The starting design is a 92-residue helical minibinder that lays its first helix across strands and loops of a CENP-V/GFA domain-containing protein from Sphingomonadaceae, with its second and third helices adding contacts alongside. All structures and outcomes here are computed from predicted complexes, assessed at the interface, and none is measured.

Target sequence: MIEGGCNCGAVRYRAEGNPIVVAQCHCTNCRRQSGSAFSVNLLFKGAAVSQDGELSVYEDRDTFSGNAVLRKFCGRCGSPVFSEPTDGKGLLIVKAGTLDDPASFVPTVSVWTSTALPWVVLPEGQYAFEKNA

Starting binder sequence: SMGYRFLAGFFAFLAALLQNEDEDSEKVKRMLEKFKEALRNYLRSLKEKGEFDLKKILAERDEMVSLAGQVSKRQAKKLKKAFDEVLNEFLQ

The predicted pose of the binder on its target:
């Protein structure tokens, strides 16, 4: 069982099983949403994730994929907790920085490396895609 | 390490399955071929280190096939076939 939440504790979540993929995303939307050089995303089936507490939602329509993404964050403390693509695939993206125990979720893929900051070093042997996988 | 590259190859294949509308696209097929090459290198590395253990390899295969089946049952069958082809080639 994987658990996490926002900085202030108003939102808690739990995910059953392991993430399908752990990825770094270097696109500018992920940088801005995360407030970091890149985001580390755990991809789950949305049905595997449950939460307590309400998240505020920003509908991000100007995405690289052309599909809107629901950016879900804590309205009290601002922590970015989830991103939910609206592409019909039923995925929920958990932001690794909100995990209680993030250390074991090592990214194996990077996407949008075409916009990666030049001082970011990617792990050797990782698959790196200039855009989407 | 070869273990990390092997896992990275598998997850790159899954990422391609998730992000491509056509699961039979050339991108998905190319990622499966790259996974096969990563597996060949991994098996060779294990043999060179004296660490090859068939039961562990089959357990890793079964876990990967199970996870891929959560994304596409058909592609999980292709993954298993590809894995077994490489493994049979290796054991000759």
């Amino acid at each position: 069982m994987i658990e996490g939440g926002c900085n202030c504790g108003a939102v808690r979540y739990r995910a059953e099983g392991n993430p399908i993929v752990v990825a770094q995303c270097h696109c500018t939307n992920c940088r801005r949403q995360s407030g970091s050089a890149f985001s580390v995303n755990l991809l789950f089936k949305g049905a595997a994730v449950s939460q307590d507490g309400e998240l505020s939602v920003y509908e991000d329509r100007d995405t690289f994929s052309g599909n809107a993404v629901l950016r879900k964050f804590c309205g009290r403390c601002g922590s970015p907790v989830f991103s939910e693509p609206t592409d019909g695939k039923g995925l929920l993206i958990v932001k690794a920085g909100t995990l209680d125990d993030p250390a074991s979720f090592v990214p194996t893929v990077s996407v949008w490396t075409s916009t990666a900051l030049p001082w970011v070093v990617l792990p050797e042997g990782q698959y790196a895609f200039e855009k989407n996988a | 390490s070869m273990g990390y590259r092997f896992l990275a190859g598998f997850f790159a294949f899954l990422a391609a399955l998730l992000q491509n509308e056509d699961e039979d696209s050339e991108k998905v097929k190319r990622m499966l071929e790259k996974f096969k090459e990563a597996l060949r290198n991994y098996l060779r590395s294990l043999k060179e280190k004296g660490e090859f253990d068939l039961k562990k390899i089959l357990a890793e295969r079964d876990e990967m096939v199970s996870l891929a089946g959560q994304v596409s049952k058909r592609q999980a069958k292709k993954l298993k076939k590809a894995f077994d082809e490489v493994l049979n080639e290796f054991l000759q």

Along the binder's first helix, Tyr4 and Arg5 meet the target loops around Pro107 and Glu124, while Ala8 and Ala12 rest against target Tyr127. Binder Phe11 and Leu14 cover target Ile20, and the end of the helix approaches the target's last residues, Asn132 and Ala133.

The first variant combines Y4H with A8L and is less likely to bind than the starting design, by the model. No reliable pose emerges. Histidine may fail to replace the hydrogen bond from binder Tyr4 to the backbone of target Pro107, or leucine may crowd target Tyr127; the two effects cannot be separated.

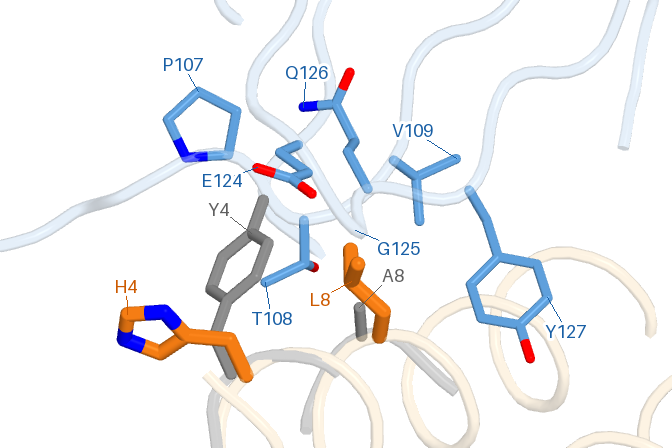
Y4H and A8L, overlaid on the earlier pose near target Pro107, Thr108 and Tyr127, with old side chains gray, new ones orange and target residues blue. Dashes in these pictures mark polar contacts in a single prediction; the text counts only contacts that most of the models share.

With F11V, predicted affinity falls. Binder Phe11 lies against target Ile20 and Thr108, and the valine variant cannot be placed with confidence. A short, branched side chain probably cannot span those two residues.

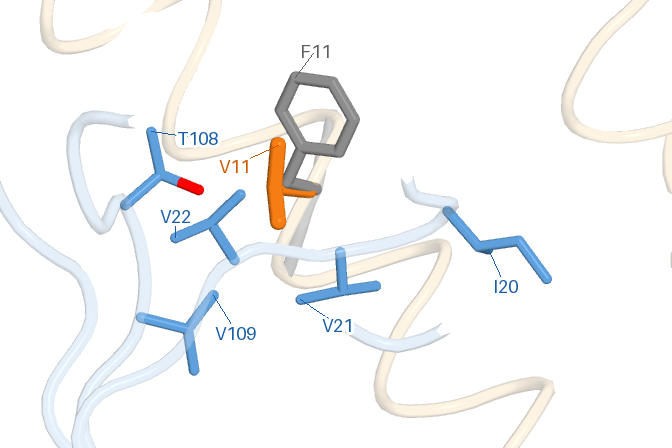
F11V, superimposed on the earlier pose beside target Ile20, Val21 and Thr108.

F11L is also disfavored by the calculation, and its pose is likewise uncertain. Leucine is longer than valine and better suited to a helix, so hydrophobicity and helical preference alone seem insufficient at this position.

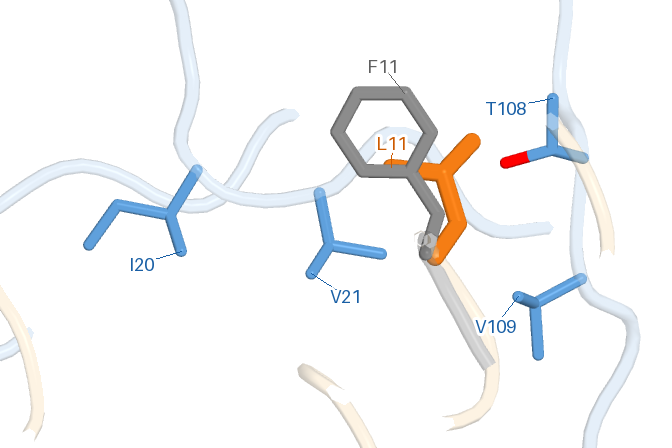
F11L, laid onto the earlier pose near target Ile20 and Thr108.

Pairing A15Q with L67F gives a predicted loss. Binder Ala15 only grazes target Val21 and Ala133, while Leu67, on the third helix, touches target Ile20. Either larger replacement might obstruct docking, but there is no dependable pose to show which.

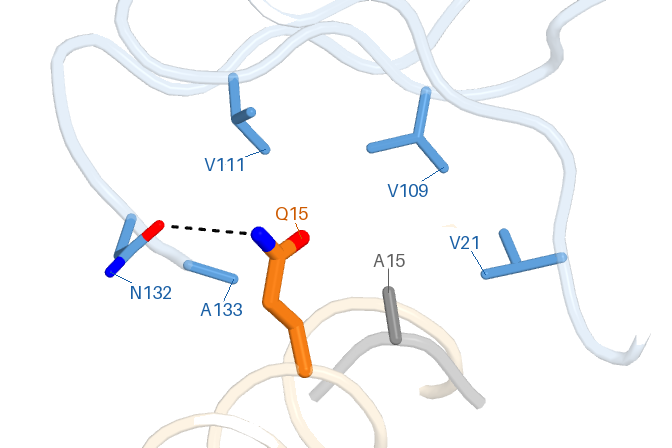
A15Q beside target Val21, Val109 and Ala133.

N20L, in the loop after the binder's first helix, is predicted to be harmful. The original asparagine donates a hydrogen bond to the backbone of target Ala133. A leucine side chain cannot do so, which may explain why this variant finds no convincing placement.

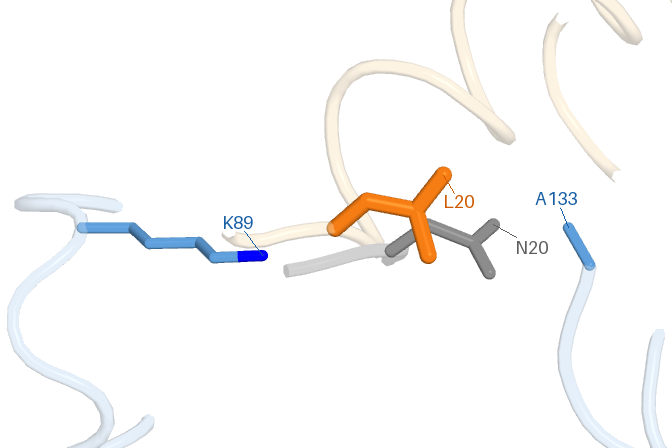
N20L, overlaid on the earlier pose near target Lys89 and Ala133.

Q19G brings a predicted gain and becomes the current lead. Binder Gln19 presses against target Asn132 and Ala133, whereas glycine only brushes them and target Lys89. The contacts offer no clear explanation, although glycine may relieve crowding or help the first helix terminate.

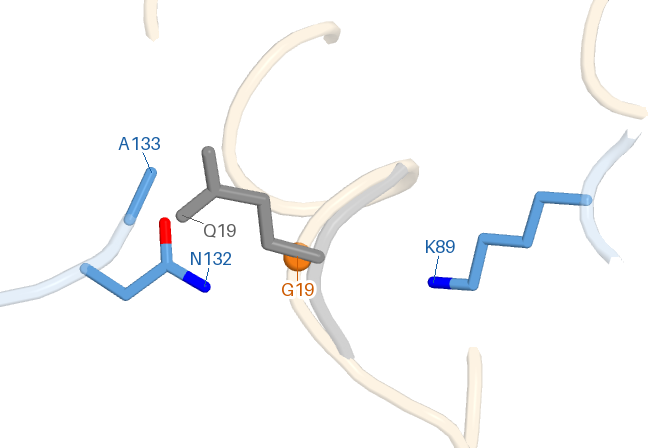
Q19G beside target Lys89, Asn132 and Ala133.

When F11Q and L18I are added, predicted affinity rises sharply, and both are carried forward. Binder Gln11 contacts target Val21 and forms hydrogen bonds to target Thr108 and the Val22 backbone. Binder Ile18 keeps the backbone hydrogen bond to target Lys89 but loses contact with Leu91. Elsewhere, binder Tyr4 reaches target Val106, and binder Leu7 and Ala8 settle against target Thr108. An amide that satisfies exposed strand backbone is a plausible source of the gain, though neither substitution is tested alone.

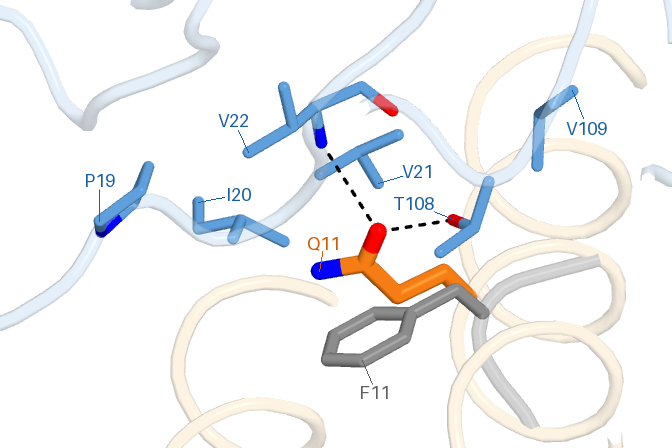
F11Q among target Ile20, Val21, Val22 and Thr108.

K27I with Q70D leaves predicted affinity about level, and the current lead is retained. Isoleucine gives up the hydrogen bonds from binder Lys27 to the backbone of target Asn132 and Ala133. Binder Asp70 leaves target Ile20 but stays against Lys45, where opposite charges might offset that cost.

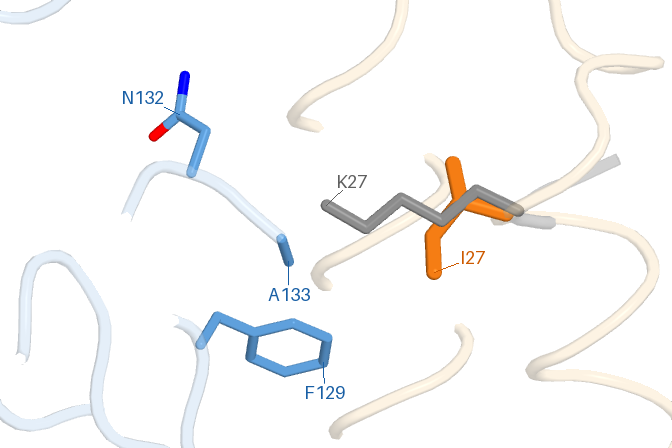
K27I near target Phe129, Asn132 and Ala133.

The variant carrying A8G and L14R is far less likely to bind, by the model. Its pose is unresolved. Glycine removes the methyl group that meets target Thr108 and Tyr127 and may loosen the helix, while arginine brings bulk and charge to a position facing target Ile20. Either could be responsible.

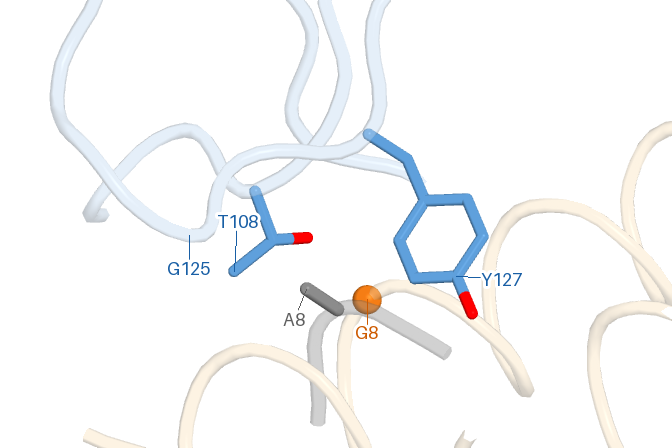
A8G beside target Thr108, Gly125 and Tyr127.

M31G, in the binder's second helix, lowers predicted affinity. Methionine leans on target Tyr127, whereas glycine makes no lasting contact. Binder Arg5 also trades its salt bridge with target Glu124 for contacts with Gly125 and Tyr127, suggesting that methionine both covers the ring and steadies the surrounding interface.

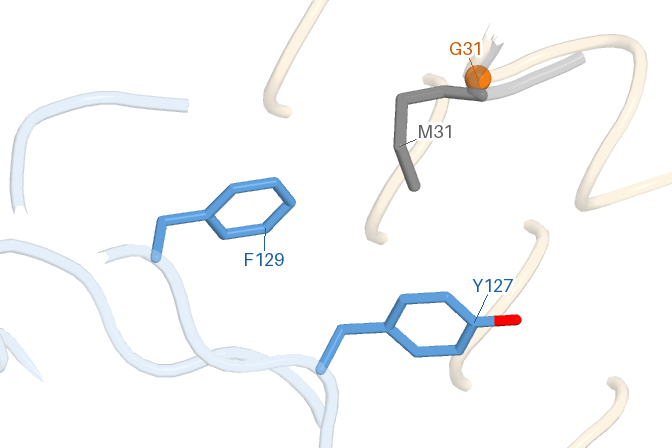
M31G near target Tyr127 and Phe129.

Together, Q11Y and V71R produce a large predicted loss. No trustworthy pose remains. Tyrosine is unlikely to reproduce the hydrogen bonds of binder Gln11, and arginine replaces a compact hydrophobic neighbor of target Ile20 with a long, charged one, so both may contribute.

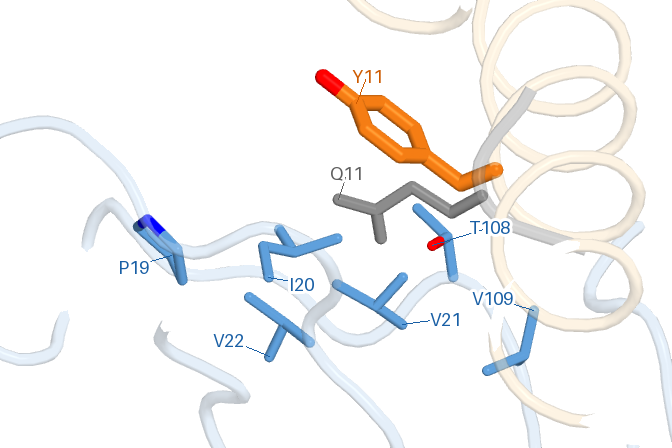
Q11Y among target Val21, Val22 and Thr108.

L7Q plus A15N is strongly disfavored by the calculation. Binder position 7 nearly loses contact with target Thr108, while binder Asn15 gains contact with target Ala133. Binder Gln11 loses its hydrogen bond to target Thr108 and makes one to the Ile20 backbone. The new contacts apparently do not compensate for the disturbance around target Thr108.

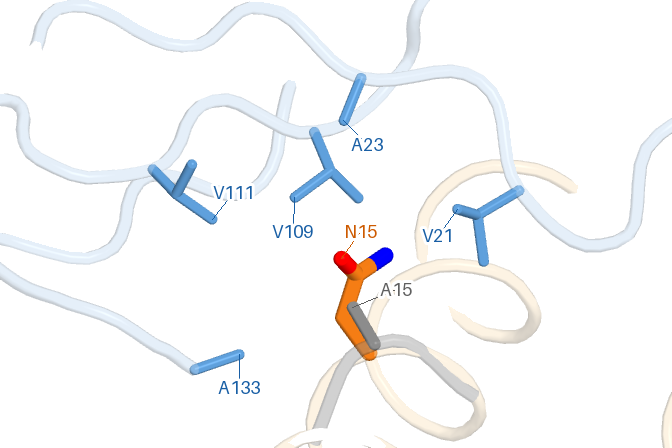
A15N near target Val21, Val109 and Ala133.

Predicted affinity falls with L67Q. Binder Leu67 lies against target Asn18 in the current lead; glutamine instead bonds to the backbone of target Pro19, and binder Glu63 loses its hydrogen bond to target Asn18. Exchanging one polar contact for another may not repay the lost packing.

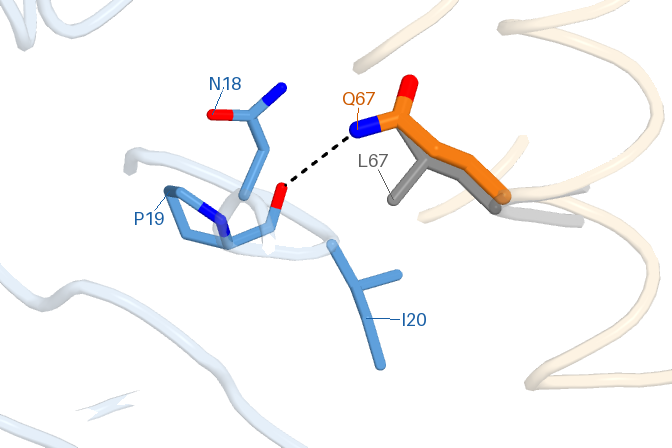
L67Q beside target Asn18, Pro19 and Ile20.

The combination of G9A and L14N is favored by the calculation, and both join the current lead. Binder Ala9 rests on target Tyr127, which glycine scarcely reached, and probably stabilizes the helix. Binder Asn14 keeps contact with target Ile20 while adding a hydrogen bond to its backbone. Either substitution could account for the gain, which comes despite lost contacts with target Phe129.

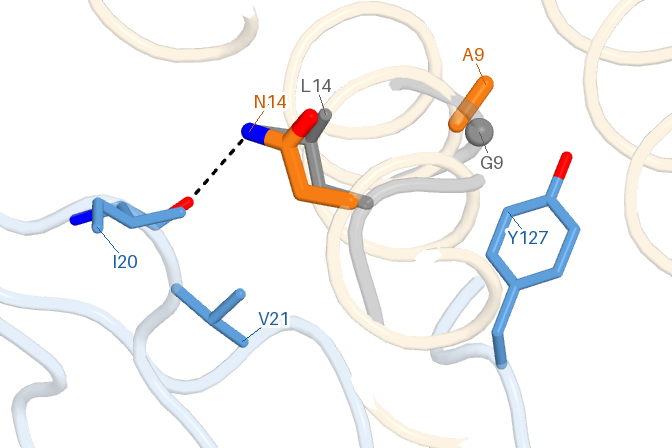
L14N and G9A with target Ile20, Val21 and Tyr127.

Y4F is predicted to be harmless but offers no clear gain, so the binder keeps Tyr4. Phenylalanine preserves the packing against target Val106, Thr108 and Gly125 without the hydrogen bond to Pro107. The ring therefore seems to matter more than its hydroxyl.

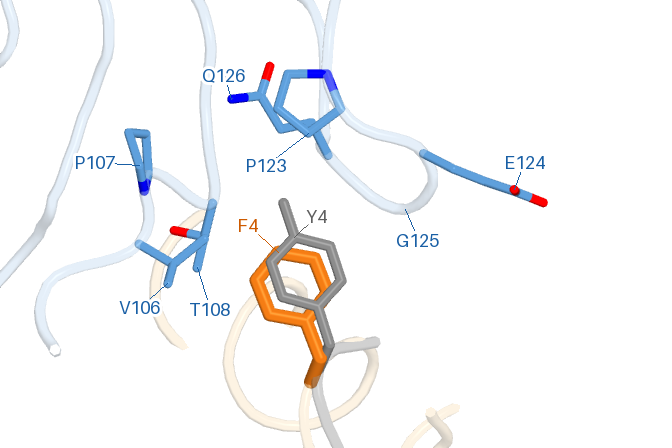
Y4F near target Val106, Pro107, Thr108 and Gly125.

Introducing N14L and G19F makes the design less likely to bind, by the model. Leucine still touches target Ile20 but cannot hydrogen bond to it through its side chain, and phenylalanine restores bulk against target Asn132 and Ala133. The result fits the earlier gains involving these positions without showing which substitution costs more.

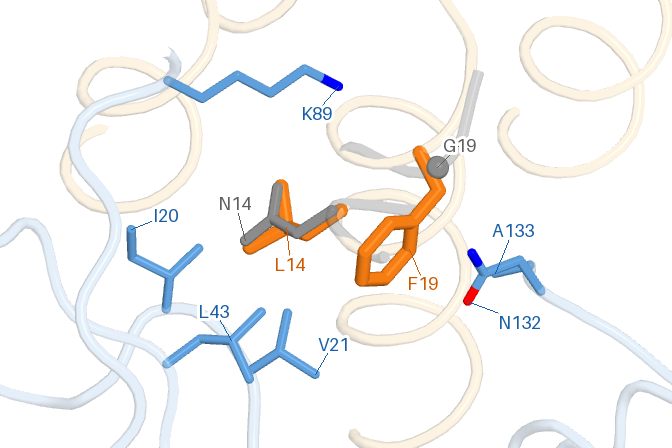
G19F and N14L with target Ile20, Asn132 and Ala133.

Y4H with A12G is predicted to be harmful. Binder His4 retains only target Val106 among the tyrosine's partners, and binder Gly12 loses target Tyr127. Both substitutions thin the interface, but histidine has appeared only in pairs, so its own effect is uncertain.

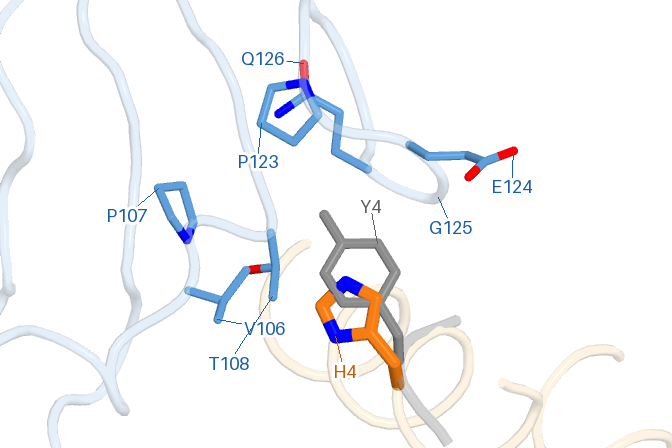
Y4H near target Val106, Pro107, Thr108 and Gly125.

For A12V with V71I, the result is a predicted loss. Binder Val12 reaches target Val109 and Phe129 as well as Tyr127, and binder Ile71 stays on target Ile20, but binder Met31 loses target Tyr127. Valine may displace the methionine or suit the helix poorly, although a cost from isoleucine cannot be excluded.

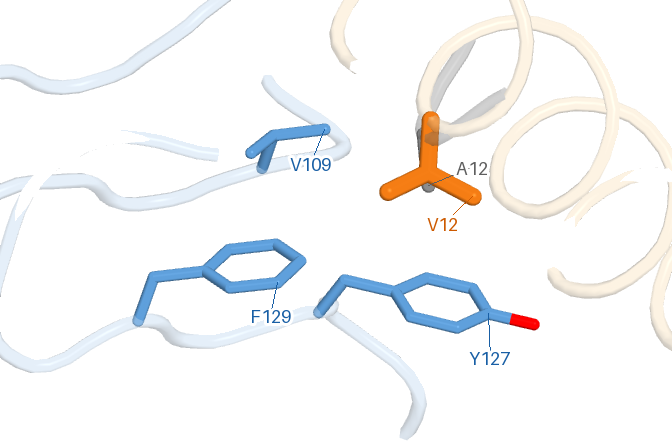
A12V beside target Val109, Tyr127 and Phe129.

The best design overall carries G9A, F11Q, L14N, L18I and Q19G. Its interface is confidently modelled, and its predicted affinity is far above that of the starting design.

Final binder sequence: SMGYRFLAAFQAFNAALIGNEDEDSEKVKRMLEKFKEALRNYLRSLKEKGEFDLKKILAERDEMVSLAGQVSKRQAKKLKKAFDEVLNEFLQ

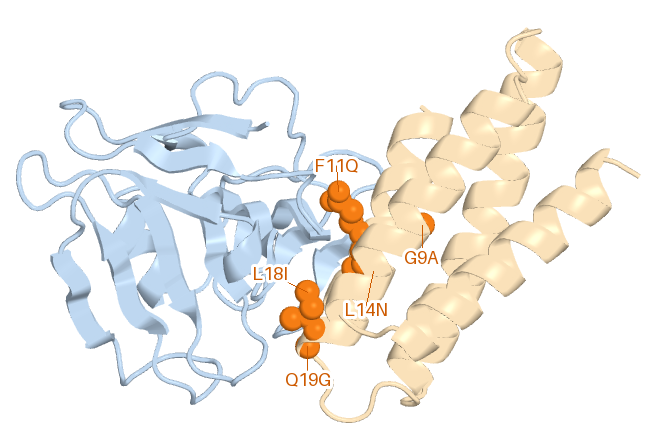
The whole final complex, with the target pale blue, the binder pale orange and the side chains that differ from the start as orange spheres.

Against this target, the predictions favor a helix that offers amide side chains to exposed strand backbone: binder Gln11 to target Val22, with a further bond to Thr108, and binder Asn14 to target Ile20. Around these, they favor an aromatic ring such as tyrosine or phenylalanine at binder position 4, leucine at 7 against target Thr108, and alanines at 8, 9 and 12 that surround target Tyr127 together with binder Met31. Near the target's C-terminus, the preferred binder has small residues at 15 and 19 and a hydrogen-bonding asparagine at 20, while its third helix keeps nonpolar Leu67 and Val71 against target Ile20.

Single substitutions argue against valine or leucine at binder position 11, leucine at 20, glycine at 31 and glutamine at 67. Paired substitutions suggest, less certainly, avoiding glycine or added bulk at 8 and 12, larger residues at 15, and arginine facing target Ile20. Overall, the predictions favor a close fit with well-placed hydrogen bonds over larger side chains that merely touch more of the target.